Researcher: A lysine stands out on this target, a cytoplasmic protein from Lactobacillales, placing a positive charge beside a largely nonpolar surface.

The target sequence is: MAKVGLKFDKVEITDKRYLDITSALIIPEVFGQLTWRGINEVEQKYEDDTTQPRNMDGSYPQVATGEILATKVAIKSANQHGTEEFSIIGMLPSEVESLGLKFGDEVELSGIIVTYSSVSGGVYKLFAQTISKKGSPAPKPEQAKAKD

The starting minibinder, 73 residues long, is: GESRLERIVRRLATRLPRFIAALFLSVFEDADDPAEGRAVFDPIEWPDEADLDDDQRDFQRRLRAFYERVLSQ

Predicted starting complex, target first:
């Protein structure tokens, strides 16, 4: 009689540790078609602002360092039947914005990582390295300057 | 090539538990063999919960619940 042991390991993403369950998933089947809904938030790294007085609980106020941790995007997943939030960690927010995505555009995500946390009764957090517009045409050659 | 077990697991997967369907497909690699379809009913040796942190333990409990649901089919 064969026996199977199951254990998932933690991964560090954006300075936090998560239970990585990605290897147990058939990613294309889990999500199906992905369509763009918009940018929810740009997550920055924060640090104590020791130039200001402490709060009542003894902690310092927080100030953004300018370091970008992720761009959180809203993506509709056909197979999840709703909008999921993906944290894009391999692109700057300006690079995501430069794609010119409009509501409902079909997109592709690469390097998807699916994580689990037991907080709040169970939460799946989703990451990807990159996002692109599906079926994007090749860039048009620059022209017209030679025709003046 | 898809086994009966693979079809059952996909059909039973709900919206979020679909993350679990791929786990069962990877665990029951031999389930593609019709003679080994019954191996899906062999006991899974679950890690001792004392060796798991809170996230691992909670996720394992969800997997066990899904597995028991599959077995009831």
């Amino acid at each position: 009689m064969a026996k199977v042991g199951l254990k998932f390991d933690k991964v560090e993403i954006t300075d936090k540790r998560y239970l990585d369950i990605t290897s147990a998933l058939i990613i294309p089947e889990v999500f199906g078609q992905l369509t763009w809904r918009g940018i929810n938030e740009v997550e920055q790294k924060y640090e104590d602002d020791t130039t200001q007085p402490r709060n009542m609980d003894g902690s310092y106020p927080q100030v953004a360092t300018g370091e970008i941790l992720a761009t959180k995007v809203a993506i509709k997943s056909a197979n999840q039947h709703g909008t999921e939030e993906f944290s894009i960690i391999g692109m700057l927010p300006s690079e995501v914005e430069s794609l010119g995505l409009k509501f409902g555009d079909e997109v592709e995500l690469s390097g998807i990582i699916v994580t689990y946390s037991s907080v709040s009764g169970g939460v799946y957090k989703l990451f990807a390295q990159t996002i692109s517009k599906k079926g994007s045409p090749a860039p048009k050659p620059e022209q017209a300057k030679a025709k003046d | 090539g898809e086994s009966r077990l693979e079809r059952i697991v996909r059909r039973l997967a709900t919206r979020l538990p679909r993350f679990i369907a791929a786990l069962f497909l990877s665990v029951f690699e031999d389930a593609d063999d019709p003679a080994e379809g019954r191996a899906v009913f062999d006991p899974i040796e679950w890690p001792d919960e004392a060796d798991l942190d809170d996230d691992q333990r909670d996720f394992q409990r969800r997997l066990r619940a899904f597995y028991e649901r599959v077995l009831s089919q």

How do they fit together?

Modeller: That lysine, Lys10, pairs with the binder's Asp53 and Asp55. Binder helix 4 lies against target Phe8, Leu19 and Tyr116, while helix 2 covers a patch around Val30 and Tyr124. These structures, and every verdict on whether a swap improves, harms or maintains binding, come from computation rather than measurement.

Researcher: Binder Asp55, on helix 4, also touches target Leu19 and hydrogen-bonds to the side chain and backbone of Ser118. What does D55G do?

Modeller: Predicted affinity falls sharply, and no reliable bound arrangement emerges. Glycine offers no side chain for those partners and tends to loosen helices, either of which could explain the loss.

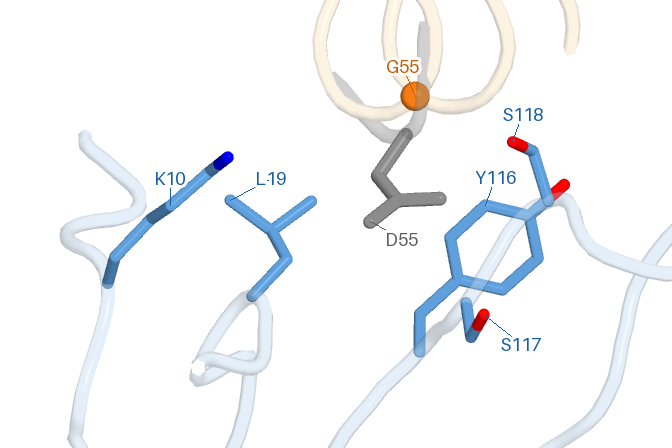
The D55G site is shown with the old side chain in gray, the new residue in orange, and target residues including Lys10, Leu19 and Ser118 in blue. Each close-up shows one of several predicted models, with close polar atoms joined by dashes; the text goes by what most predictions agree on, which may be fewer bonds.

Researcher: On helix 2, binder Leu23 rests against target Ala24. How does L23I compare with the start?

Modeller: It is superior by the score and becomes the running best. Ile23 reaches target Leu25 as well as Ala24, suggesting that its branching fits better here, although binder Pro47 and Asp55 lose some packing.

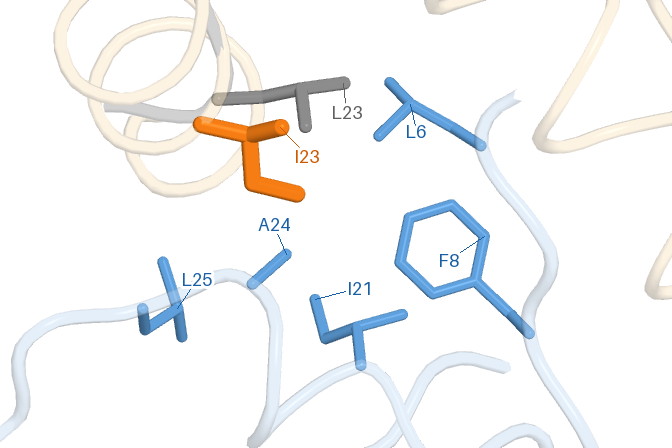
L23I appears near target Ala24 and Leu25, with the old binder overlaid on the new pose.

Researcher: Then consider I23H+E45Y. Ile23 has those contacts, and the binder's loop residue Glu45 shares a backbone hydrogen bond with target Val4.

Modeller: The predicted effect is negative. His23 adds a backbone bond to target Ala24 but loses Leu25, while Tyr45 gives up the Val4 bond and only grazes Leu6. Binder Glu29 also approaches the target's own Glu29, a like charge. Either swap could be responsible.

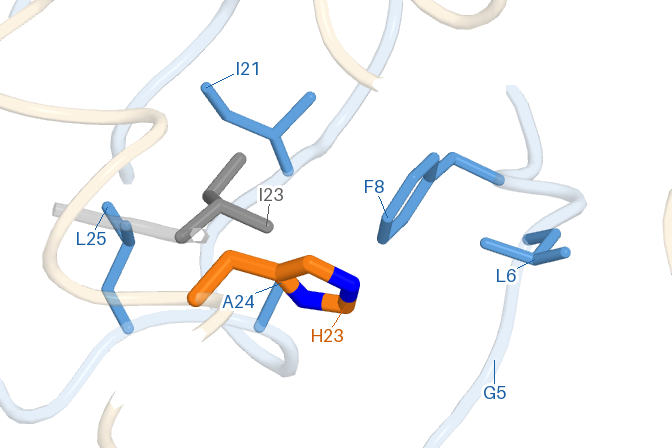
I23H is shown with target Ile21, Ala24 and Leu25.

Researcher: What about D55H, replacing the aspartate that links target Lys10 and Ser118?

Modeller: The modelled interaction gets weaker. His55 keeps the hydrogen bonds to Ser118 but lacks the salt bridge, so the negative charge probably matters. Binder Arg18 and Trp46 also lose contacts.

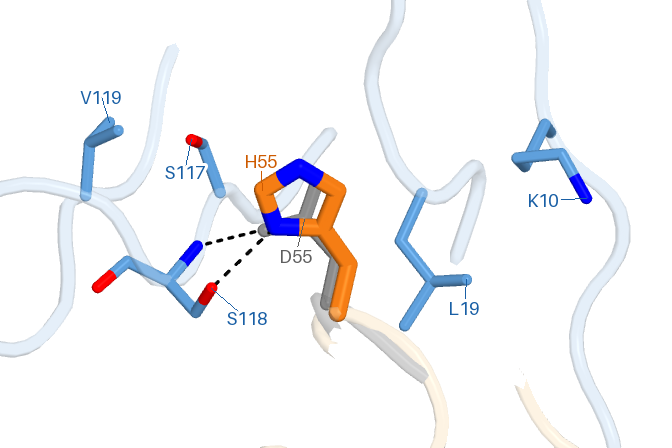
D55H is drawn beside target Lys10, Leu19 and Ser118.

Researcher: Its helix neighbour Gln56 hydrogen-bonds to the backbone of target Phe8 and touches Leu19. How does Q56V fare?

Modeller: That swap is expected to hurt. Valine still meets Leu19, but its side chain cannot hydrogen-bond, which is the likely cost. Binder Arg18 also loses its bond to target Gln80.

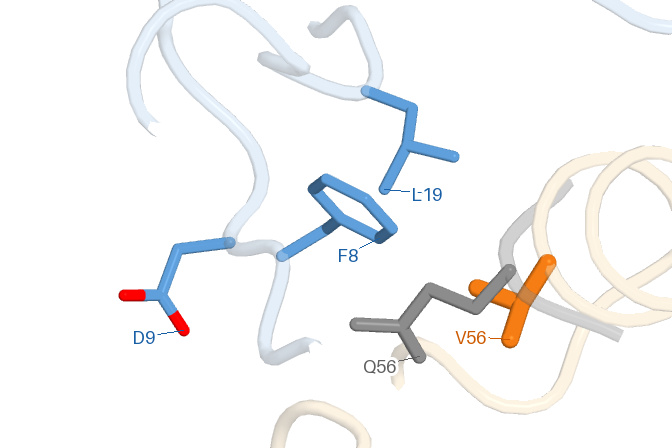
Q56V appears with target Phe8, Asp9 and Leu19.

Researcher: Binder Phe19, on helix 2, nestles among target Val30, Phe31, Val114, Tyr124 and Leu126. What happens with F19H?

Modeller: The predicted effect is strongly negative. His19 merely brushes Val30, the binder shifts, and its Arg18 loses a salt bridge to target Glu84. A smaller, polar ring seems poorly suited to this hydrophobic pocket.

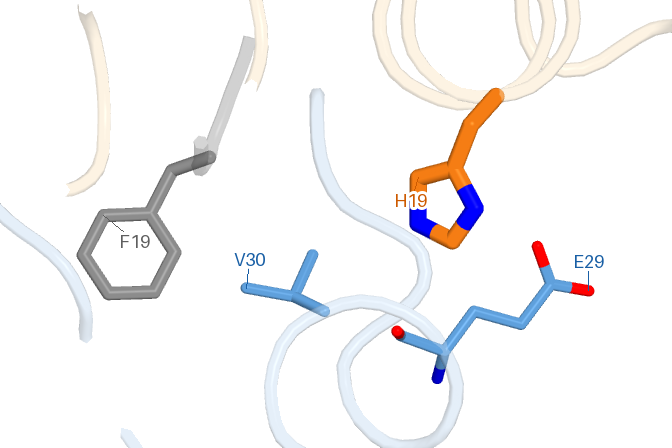
F19H is shown near target Glu29 and Val30, with the old binder superimposed on the new pose.

Researcher: And D53N+D58L? Binder Asp53 pairs with target Lys10 from a loop, while Asp58 on helix 4 hydrogen-bonds to target Tyr116 and touches Ser118.

Modeller: This design is far inferior by the score, and its placement on the target is uncertain. Removing a charge and a hydrogen-bonding group together plausibly undermines this polar region, but their shares cannot be separated.

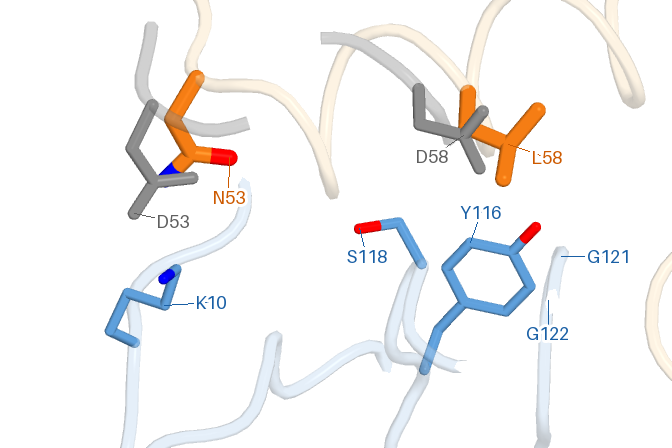
D53N+D58L is drawn with target Lys10, Tyr116 and Ser118.

Researcher: E45D+D54E keeps both charges. Binder Glu45 has its backbone bond to target Val4, and Asp54, on helix 4, just skims target Ser118. What follows?

Modeller: Predicted affinity is essentially unchanged, so the L23I design remains the running best. Asp45 keeps the bond and touches target Lys3, Glu54 stays peripheral, and binder Pro43 gains a backbone bond to Val4. Backbone pairing presumably tolerates this change in side-chain length.

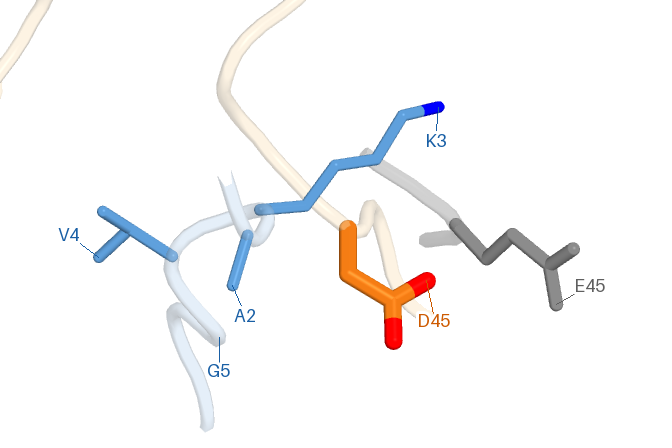
E45D appears alongside target Lys3 and Val4.

Researcher: Back to binder Phe19, in the pocket lined by target Val30 and Phe31. What does F19N give?

Modeller: A weaker modelled interaction. Asn19 makes no lasting contact, and binder Phe59 loses touch with target Tyr124. The amide is probably too short and polar to fill the pocket.

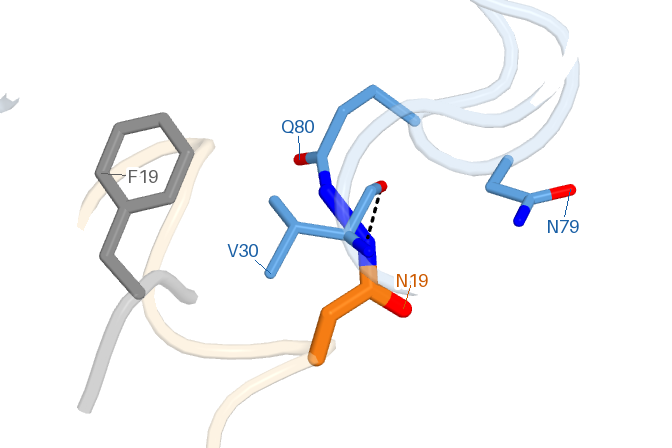
F19N is shown near target Val30, Asn79 and Gln80, with the old binder laid over the new pose.

Researcher: How about D55F, putting an aromatic ring where the binder's aspartate meets target Lys10 and Ser118?

Modeller: It is expected to hurt badly, and no dependable pose results. The ring can supply neither the salt bridge nor the hydrogen bonds. That may be why phenylalanine and glycine fare worse than histidine, which retains the Ser118 bonds.

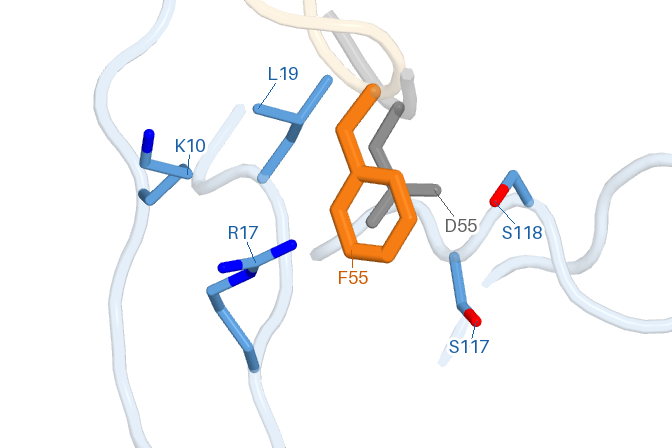
D55F is drawn among target Lys10, Arg17, Leu19 and Ser118.

Researcher: F19W enlarges the binder ring that reaches target Phe31 and Leu126 in the pocket. How does it rank?

Modeller: It is inferior by the score. Trp19 keeps target Val30, Val114 and Tyr124 and adds Ile21 and Leu25, but loses Phe31 and Leu126. Binder Arg18's salt bridge also goes. Shape appears to matter more than bulk.

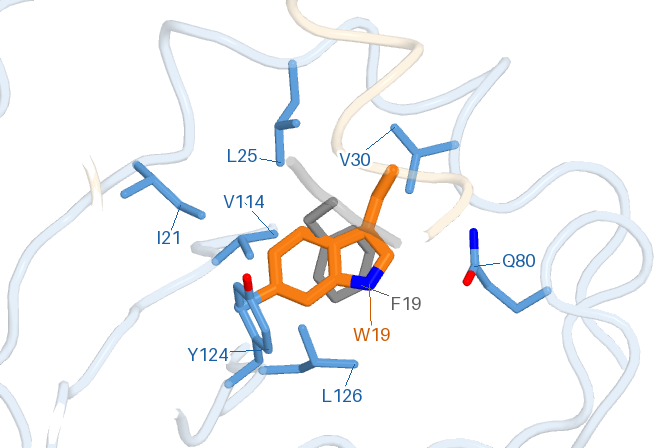
F19W appears with target Ile21, Leu25, Val30, Val114, Tyr124 and Leu126.

Researcher: Binder Glu29 lies in a loop with no stable target contact. What does E29R do?

Modeller: Predicted affinity rises, and the swap joins L23I in the running best. Arg29 has no persistent partner in this design either, so direct contacts don't explain the gain. Reversing the charge might ease repulsion from the target's Glu29.

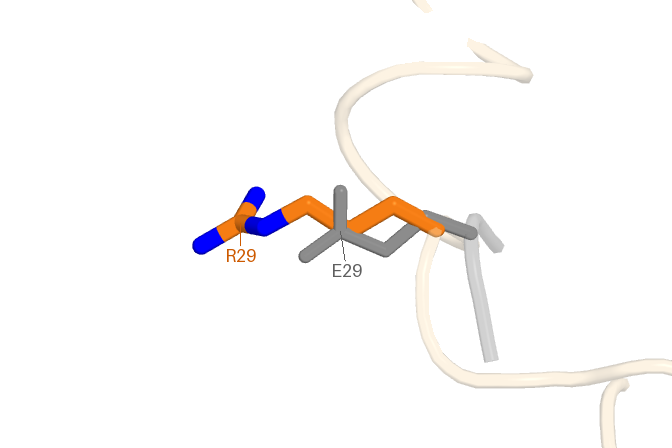
E29R is shown with no target residue close enough to draw.

Researcher: The binder's loop residue Pro17 leans on target Tyr124. What is the effect of P17V?

Modeller: The predicted effect is negative. Val17 holds no steady contact, although binder Arg62 gains packing against target Tyr116. Valine's branched side chain may suit this turn into helix 2 poorly, but that is conjecture.

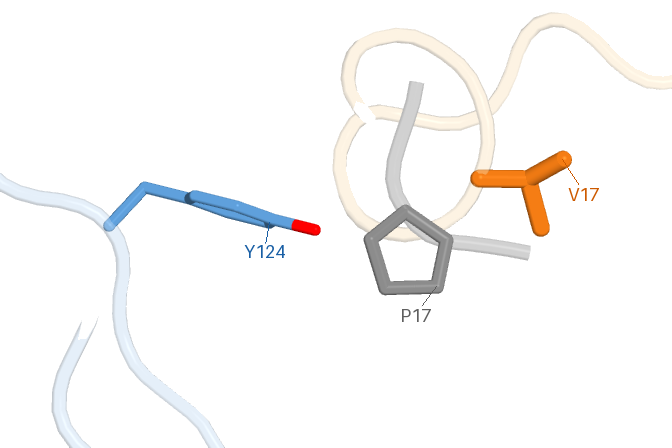
P17V is drawn beside target Tyr124.

Researcher: Take I23L+S26M, both on helix 2. Binder Ile23 touches target Ala24 and Leu25, and Ser26 sits against target Ile26.

Modeller: The modelled interaction gets much weaker. Leu23 keeps only Ala24, Met26 still meets Ile26, and binder Pro17 and Arg18 lose contacts. Undoing L23I probably contributes, and methionine may be too bulky, though no design isolates it.

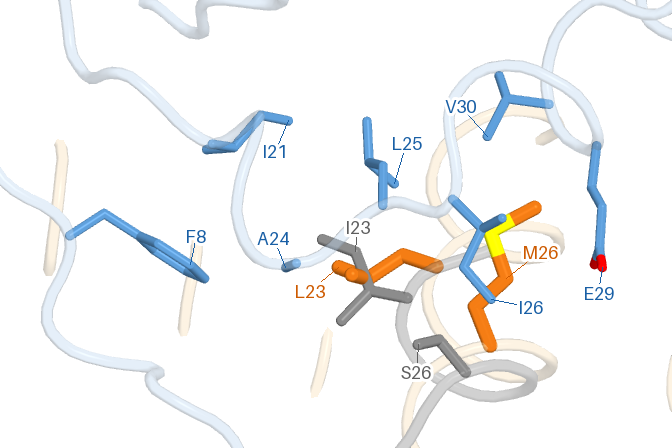
I23L+S26M appears with target Ala24, Leu25 and Ile26.

Researcher: What of F19M, a flexible nonpolar chain replacing the binder ring that spans the pocket from target Val30 to Leu126?

Modeller: Predicted affinity falls. Met19 retains target Val30, Phe31, Val114 and Tyr124 but misses Leu126. Being hydrophobic is apparently not enough, and phenylalanine's flat, rigid ring likely fills the space better.

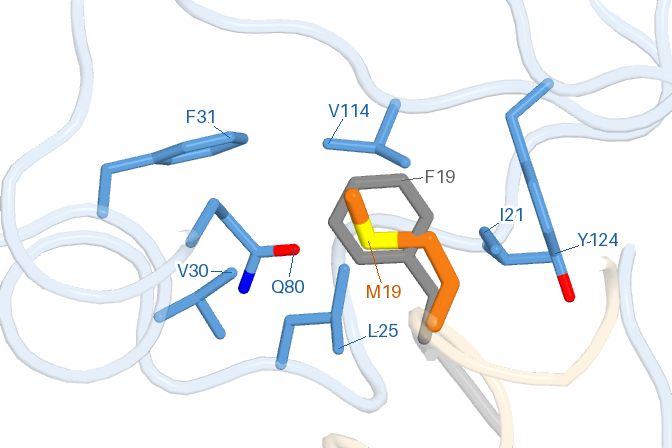
F19M is shown among target Val30, Phe31, Val114 and Tyr124.

Researcher: Binder Ser26 contacts target Ile26, and Tyr67, on helix 4, hardly reaches target Leu6. How does S26A+Y67F do?

Modeller: The pair is expected to help, and both swaps enter the running best. Ala26 stays against Ile26 and Phe67 settles onto Leu6, though binder Arg18 loses its bond to target Gln80. Each swap removes a hydroxyl near a nonpolar side chain, a plausible benefit, but neither can be credited alone.

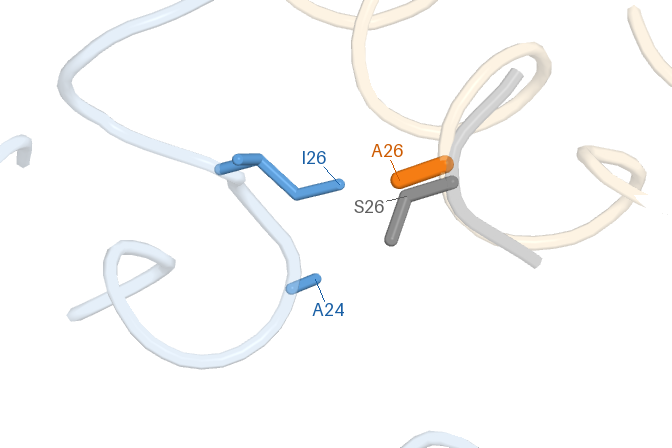
S26A is drawn with target Ala24 and Ile26.

Researcher: In this running best, binder Pro17 has no consistent target contact. What happens with P17N?

Modeller: The modelled interaction gets stronger, and the swap is kept. Asn17 only grazes target Tyr124, but binder Arg15 gains a salt bridge to target Glu84, and binder Ala22 meets target Val30. The benefit may be indirect, since asparagine can adopt loop conformations that proline and valine resist.

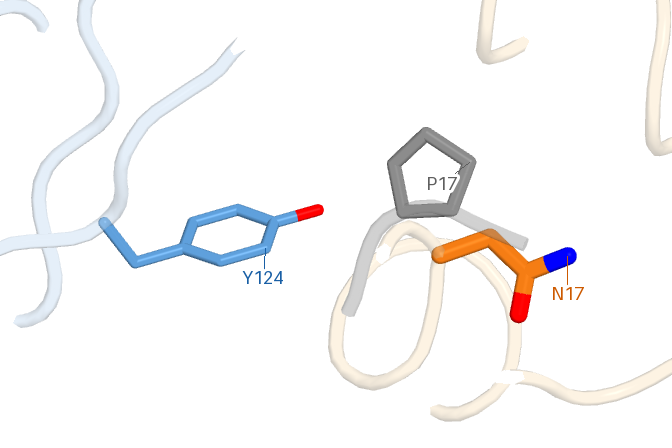
P17N appears next to target Tyr124.

Researcher: Which design ranks highest overall?

Modeller: The one carrying P17N+L23I+S26A+E29R+Y67F. It is far superior to the start by the score, and its interface is predicted with confidence. In this complex, binder Arg29 does form a salt bridge with target Glu29.

Its sequence is: GESRLERIVRRLATRLNRFIAAIFLAVFRDADDPAEGRAVFDPIEWPDEADLDDDQRDFQRRLRAFFERVLSQ

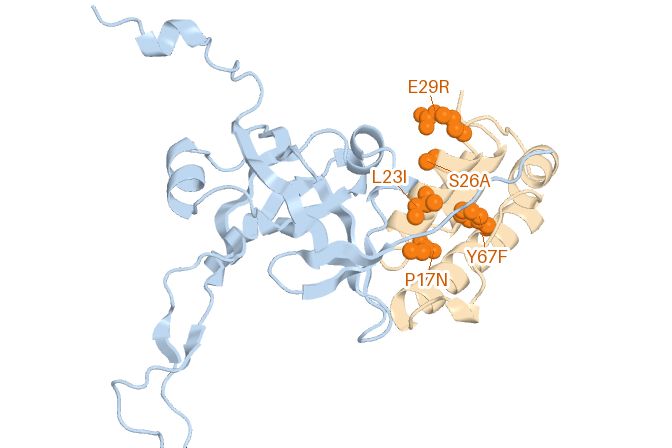
The whole final complex shows the target in pale blue and the binder in pale orange, with side chains that differ from the start as orange spheres.

Researcher: So what does this target want from a binder?

Modeller: The predictions favor closely fitted nonpolar packing flanked by polar anchors. On binder helix 2, that means phenylalanine at 19 for the pocket and isoleucine at 23 against target Ala24 and Leu25. On helix 4, they favor aspartate at 55 for target Lys10 and Ser118, and glutamine at 56 for the backbone of target Phe8. Binder Phe59 also packs broadly, though no swap tests it.

Binder Asp53 and Asp58 are supported only as a pair, as are Ala26 and Phe67. In the binder's loops, asparagine at 17 and arginine at 29 are preferred, while 45 pairs through its backbone and accepts either acidic residue.

The predictions argue against polar, larger or more flexible replacements for Phe19, against valine at 17 or 56, and against stripping the acidic groups that face target Lys10 and Ser118.